Target, a SnoaL-like domain-containing protein from the Bacteroidota/Chlorobiota group: MSAFSLAEQAASQQLAAYNERDIEAFLLCYVDDIELCDLISGEVFCKGIFEMRAIYGAMFNRCPDLHCKLVKRIICGNIAIDEEHVSGQVPGKITHATAIYEVNDAGLIKKAWFVRGT

Starting design, a 76-residue minibinder: QSASERESLRRLRRYYERQARAVIDGAERDGPEALRPLVAALREAIESGDDEALRRLVDNLPPAALQYIPNVQPPG

Modelled complex:
Amino acid sequence: MSAFSLAEQAASQQLAAYNERDIEAFLLCYVDDIELCDLISGEVFCKGIFEMRAIYGAMFNRCPDLHCKLVKRIICGNIAIDEEHVSGQVPGKITHATAIYEVNDAGLIKKAWFVRGT
Amino acid sequence: QSASERESLRRLRRYYERQARAVIDGAERDGPEALRPLVAALREAIESGDDEALRRLVDNLPPAALQYIPNVQPPG
Repeated sequence: MSAFSLAEQAASQQLAAYNERDIEAFLLCYVDDIELCDLISGEVFCKGIFEMRAIYGAMFNRCPDLHCKLVKRIICGNIAIDEEHVSGQVPGKITHATAIYEVNDAGLIKKAWFVRGT
Repeated sequence: QSASERESLRRLRRYYERQARAVIDGAERDGPEALRPLVAALREAIESGDDEALRRLVDNLPPAALQYIPNVQPPG
């Protein structure tokens, strides 16, 4: 399976798990030493599965209507870039964001960057 | 506990504190009075260094407080 197909699969699998608020299925899409970064500041705000479980697990529990709509996806080799509309964090409000996933040869996300629009 | 584990705990504490401060700042700026007890509890947890209290408060934020943290929660 090509790197192009792996990046699309990884982005799709983690999005499906996110939209089910299925923390264990979500975490299986990532390498153990995953790094999540804010694109603009460059800060790694989450490193490793245990931090990821704490951060996303709490959000999934706290936000039962959480839903991430994929607006557009760009595939660039082993990288998937998703434009997203996230609802269910605040009633009546949408977060407009972009996520960038770097996917390894095993089809797992090894690093991600996030940016939010206003 | 290893150096890696200490760094991980510091990173998580920073994450929870950012959410707490976003709630404090937003609620004090334009929040309903009903949030004043939450704001006080969040400040106390930060000042006392009570990481477990801080985590519990942030993990159980009421709907009215959630409007202040979207910029510090990760998107999908």

The site spanned helices, strands and loops of the target. The binder's first helix lay against target Phe45, Glu51 and Ile55, and its third and fourth helices met target Arg62. Its C-terminal loop ran past target Arg116 and ended beside target Gln14, Glu84 and Tyr101.

All structures and outcomes here came from computed predictions of the interface, not from measurements. Each mutant was compared with the template, the best design up to that point.

## Mutant 1: R11Y, N71W

Combining R11Y and N71W gave a large predicted loss. In the first helix, Arg11 had formed a salt bridge with target Glu51. Tyrosine lay against target Phe50 and Glu51 but had no charge to offer. In the terminal loop, Trp71 touched target Phe45 and gave up a backbone hydrogen bond to target Arg116. The new aromatic contacts apparently could not replace the polar ones.

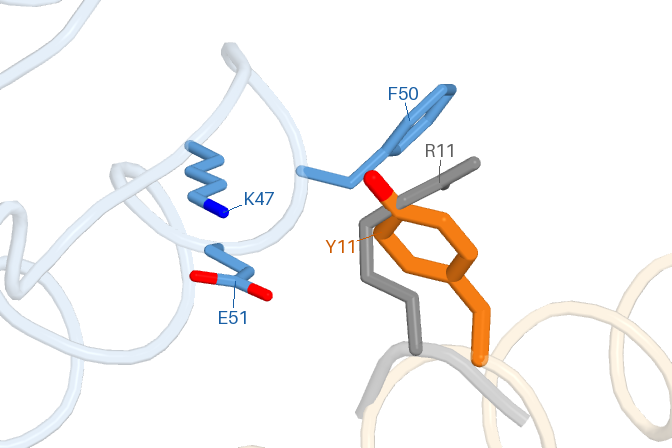
R11Y near target Lys47, Phe50 and Glu51 (blue), with the old binder laid onto the new pose, the old side chain gray and the new one orange. The close-ups each come from a single predicted structure, whose polar contacts are dashed; a bond that most other predictions lack is treated as absent in the text.

## Mutant 2: L61Q, N71Y

L61Q with N71Y was expected to reduce affinity. Binder loop residue 61 lost its marginal contact with target Arg62, and Tyr71 only grazed target Arg116, where asparagine had made a backbone hydrogen bond. Bonds from binder Gln19 and Val58 to target Arg62 also disappeared, suggesting a looser hold on both arginines.

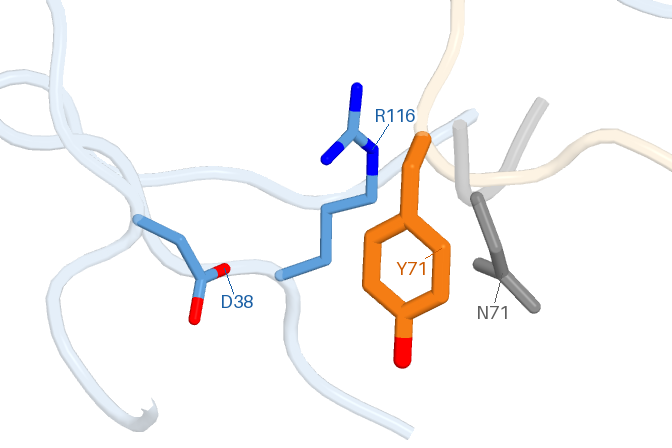
N71Y beside target Asp38 and Arg116.

## Mutant 3: P70A, G76R

The terminal-loop substitutions P70A and G76R produced a predicted gain. Ala70 kept proline's backbone bond to target Arg116. Gly76 had bonded through its backbone alone, whereas arginine formed a salt bridge with target Glu84, hydrogen-bonded to target Gln14 and Tyr101, and nestled against target Tyr18, Val86 and Phe114. A long, positively tipped side chain plausibly suited this aromatic, acidic pocket, although neither substitution was tested alone. This mutant became the template.

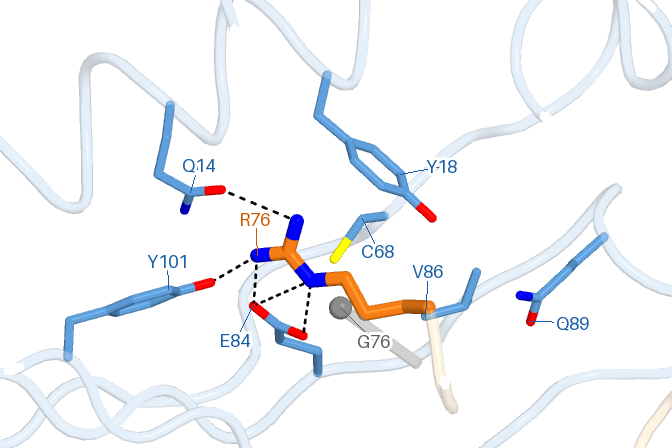
G76R among target Gln14, Tyr18, Glu84, Val86 and Tyr101, with the old binder laid onto the new pose.

## Mutant 4: R11A, R18Q, R76Q

Together, R11A, R18Q and R76Q were expected to reduce affinity sharply. Binder Arg11, Arg18 and Arg76 had paired with target Glu51, Glu43 and Glu84, respectively, and each salt bridge vanished. Gln76 still occupied the pocket and hydrogen-bonded to target Glu84 and Tyr101, so the missing positive charges were a likely cause.

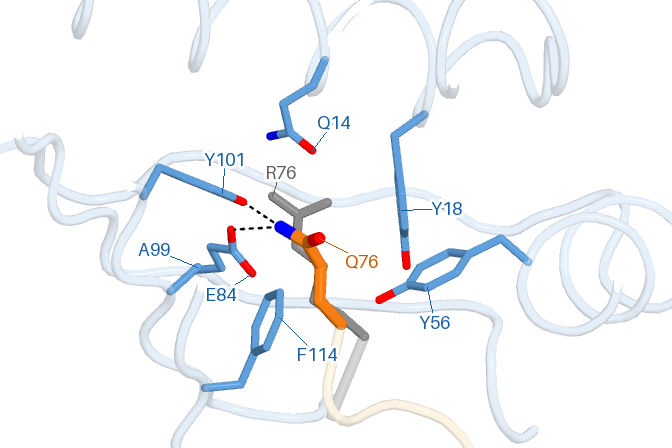
R76Q with target Tyr18, Glu84, Tyr101 and Phe114.

## Mutant 5: S8Q, Y16F, Q73N

S8Q, Y16F and Q73N brought a predicted loss. In the first helix, Gln8 traded serine's hydrogen bond to target Glu51 for contact with target Phe50, while Phe16 gained packing against target Ala54 and Ala58. In the loop, the shorter Asn73 bonded to target Arg62 but let go of target Gln89 and Arg116. These mixed changes pointed to no single cause.

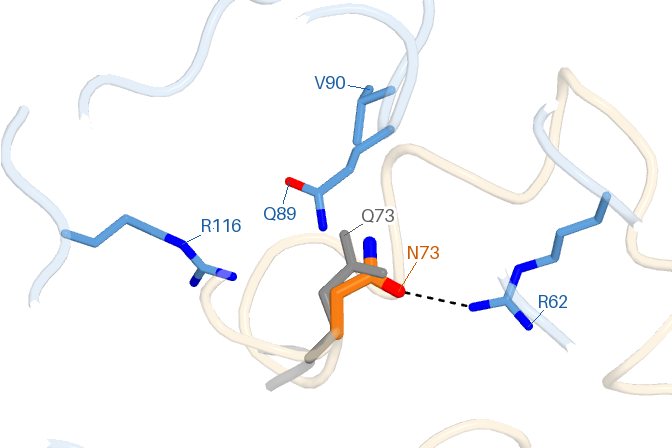
Q73N near target Arg62, Gln89 and Arg116.

## Mutant 6: L66F, N71Q

L66F and N71Q left predicted affinity essentially unchanged. In the fourth helix, Phe66 kept leucine's contacts with target Arg62 and Pro91 and extended to target Cys63 and Val90. Gln71, an amide like asparagine, preserved the hydrogen bond to target Arg116. The extra contact brought no evident benefit, and the template stayed.

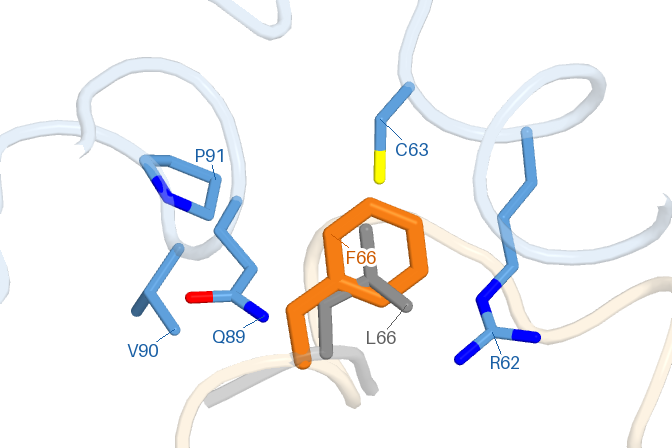
L66F against target Arg62, Cys63, Val90 and Pro91.

## Mutant 7: L9E, R11Y, N71H

For L9E, R11Y and N71H, the predicted loss was large. Tyr11 bonded to the backbone of target Phe45 but again sacrificed the salt bridge to target Glu51. Glu9 placed a charge against target Phe50, where leucine had offered a nonpolar surface, and His71 lost the hydrogen bond to target Arg116. Any of these could have contributed.

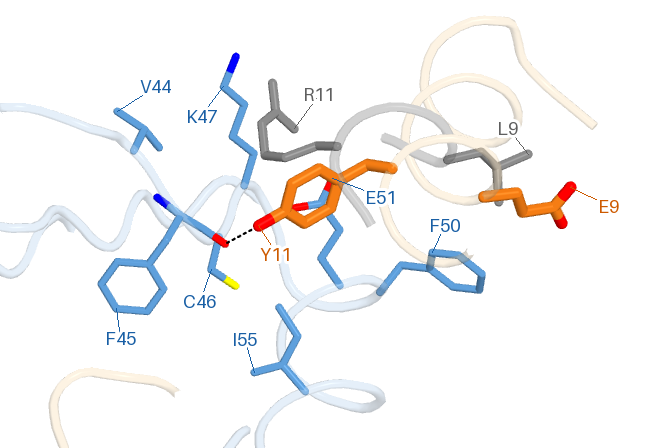
R11Y and L9E near target Phe45, Phe50 and Glu51.

## Mutant 8: A70T, N71I

The pair A70T and N71I was expected to reduce affinity. Both new residues made backbone bonds to target Arg116, but isoleucine lacked asparagine's polar side chain, and binder Pro74 slipped away from target Ile55 and Tyr56. Adjacent beta-branched residues, which restrict the backbone, may have reshaped the loop.

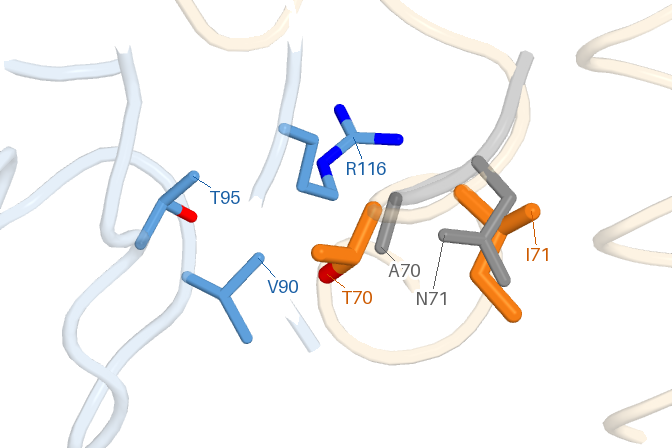
A70T and N71I beside target Val90, Thr95 and Arg116.

## Mutant 9: L66F, I69K

In the fourth helix, L66F with I69K gave a predicted loss. Phe66 retained contact with target Arg62 and Pro91. Ile69 had only brushed that arginine, and lysine now brought another positive charge close to it. Since L66F had been tolerated in mutant 6, repulsion was the likelier explanation.

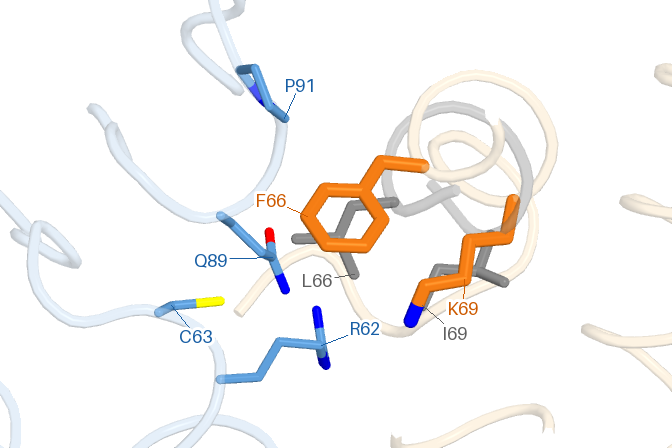
L66F and I69K near target Arg62 and Pro91.

## Mutant 10: L12S, R18D, R76Q

L12S, R18D and R76Q led to a large predicted loss. The binder could not be placed reliably, so only the old contacts offered clues. Leu12 had rested on target Phe50, Glu51, Ala54 and Ile55, a mostly nonpolar patch that serine would cover poorly. Asp18 reversed the charge that had paired with target Glu43, and Gln76 removed the one facing target Glu84.

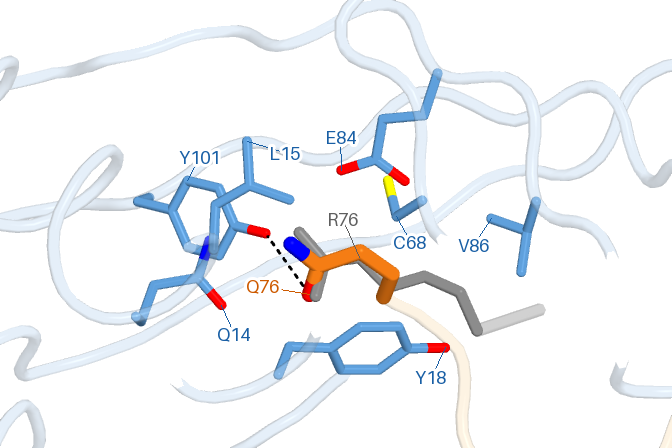
R76Q with target Gln14, Tyr18, Glu84 and Tyr101.

## Mutant 11: S8A, Y16R, L66N

The combination of S8A, Y16R and L66N was expected to enhance affinity. Ala8 gave up serine's hydrogen bond but fitted against target Phe50 and Glu51, perhaps a better setting for a small nonpolar group. Arg16, like tyrosine, scarcely reached target Ala54, and Asn66 kept leucine's contacts with target Arg62 and Pro91. Binder Arg11 also gained a bond to the backbone of target Val44. The contacts did not reveal which substitution mattered, and all three entered the template.

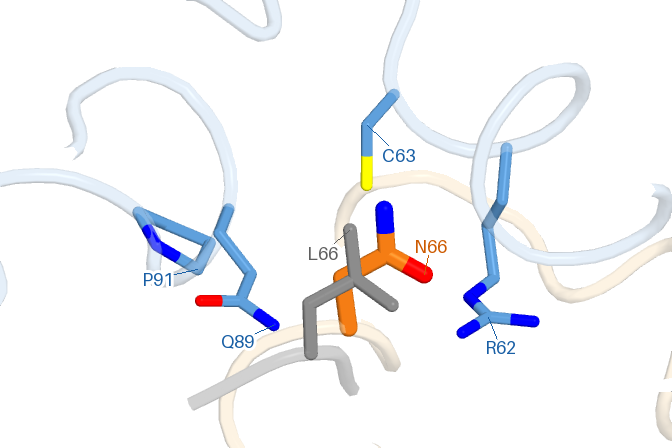
L66N beside target Arg62, Cys63, Gln89 and Pro91.

## Mutant 12: Y15R, N66L, A70E

With Y15R, N66L and A70E, predicted affinity stayed about level. Arg15 took over tyrosine's contact between the first helix and target Ile55, and Leu66 met the same partners as asparagine. Glu70 added a salt bridge to target Lys93, possibly offset by the loss of hydrogen bonds from binder Asn71 and Gln73. The template was retained.

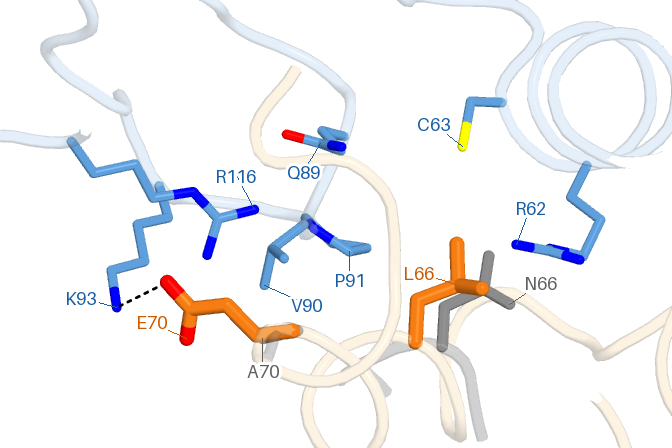
N66L and A70E near target Arg62, Pro91, Lys93 and Arg116.

## Mutant 13: A8D, L9F

A8D and L9F resulted in a predicted loss. Phe9 lay against target Phe50 as leucine had. Asp8, however, lost alanine's packing and put a carboxylate near target Glu51, which probably repelled it.

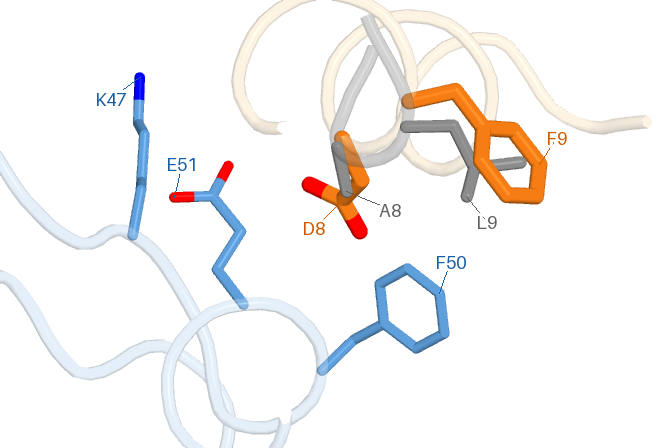
A8D and L9F with target Lys47, Phe50 and Glu51.

## Mutant 14: P75D, R76Y

At the binder's tip, P75D and R76Y were expected to reduce affinity greatly. Pro75 had sat against target Phe45 and Phe114, whereas aspartate found no stable partner. Tyr76 lay outside arginine's pocket, on target Val44 and Phe45. Losing both the nonpolar packing and the salt bridge to target Glu84 probably unseated the tip.

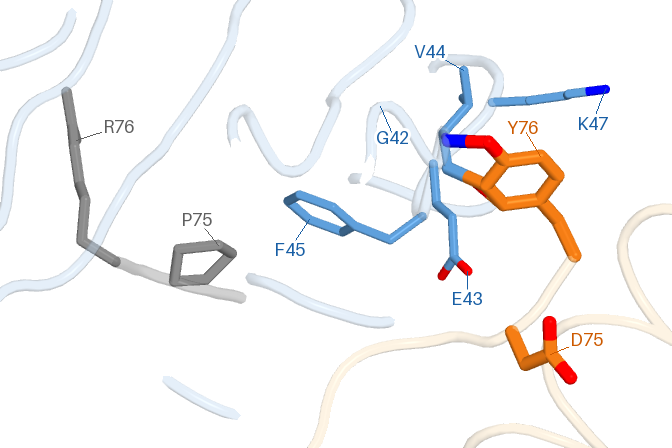
R76Y and P75D near target Glu43, Val44 and Phe45, with the old binder laid onto the new pose.

## Mutant 15: L9V, R11V, I69V

L9V, R11V and I69V produced a large predicted loss, with no dependable model of the complex. Valine could not reproduce the bonds from binder Arg11 to target Glu51 and Val44. It also shortened the side chains at positions 9 and 69, which may have weakened their packing against target Phe50 and Arg62, respectively.

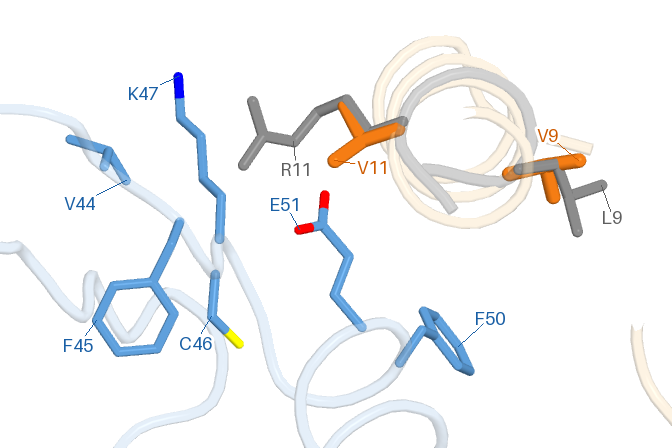
R11V and L9V with target Val44, Lys47, Phe50 and Glu51.

## Mutant 16: L12E, P74M

L12E with P74M was expected to reduce affinity severely, and the binder's placement was uncertain. Glu12 introduced charge where leucine had covered target Phe50 and Ile55. Pro74 had fitted among target Phe45, Ile55, Tyr56 and Met59, and methionine, though nonpolar, lacked the ring that may have held the loop in shape.

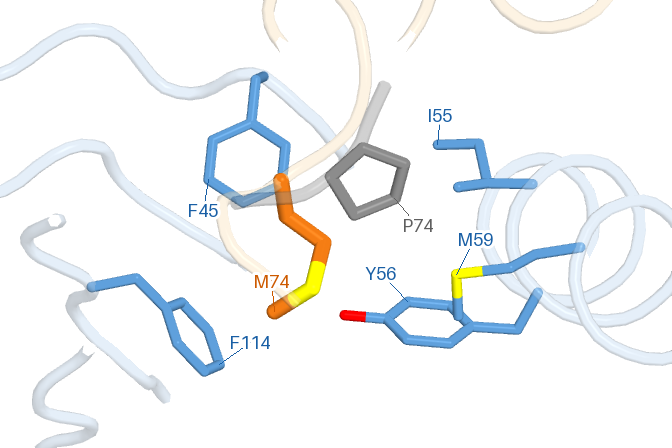
P74M with target Phe45, Ile55, Tyr56 and Met59.

## The design and its lessons

The best design was mutant 11: QSASEREALRRLRRYRERQARAVIDGAERDGPEALRPLVAALREAIESGDDEALRRLVDNLPPAANQYIANVQPPR

It carried S8A, Y16R, L66N, P70A and G76R, with a confidently modelled interface and a large predicted gain over the start.

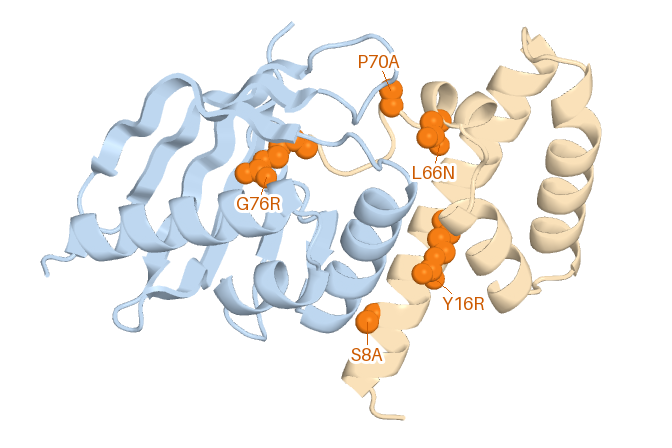
The final complex, with the target pale blue, the binder pale orange and side chains that differ from the start as orange spheres.

The predictions favored a binder anchored by its first helix and terminal loop, although substitutions always came in groups, so individual preferences remained inferences. In the helix, they favored a small, uncharged residue at 8, nonpolar residues at 9 and 12 against the patch around target Phe50, and arginine at 11 for target Glu51. In the loop, they favored an amide at 71 for target Arg116, prolines at 74 and 75 against nonpolar surface, and arginine at 76 reaching target Glu84 in its pocket. Binder position 66 was permissive.

The predictions disfavored removing the binder's salt-bridging arginines, putting acids on nonpolar patches, and placing like charges beside target Glu51 or Arg62.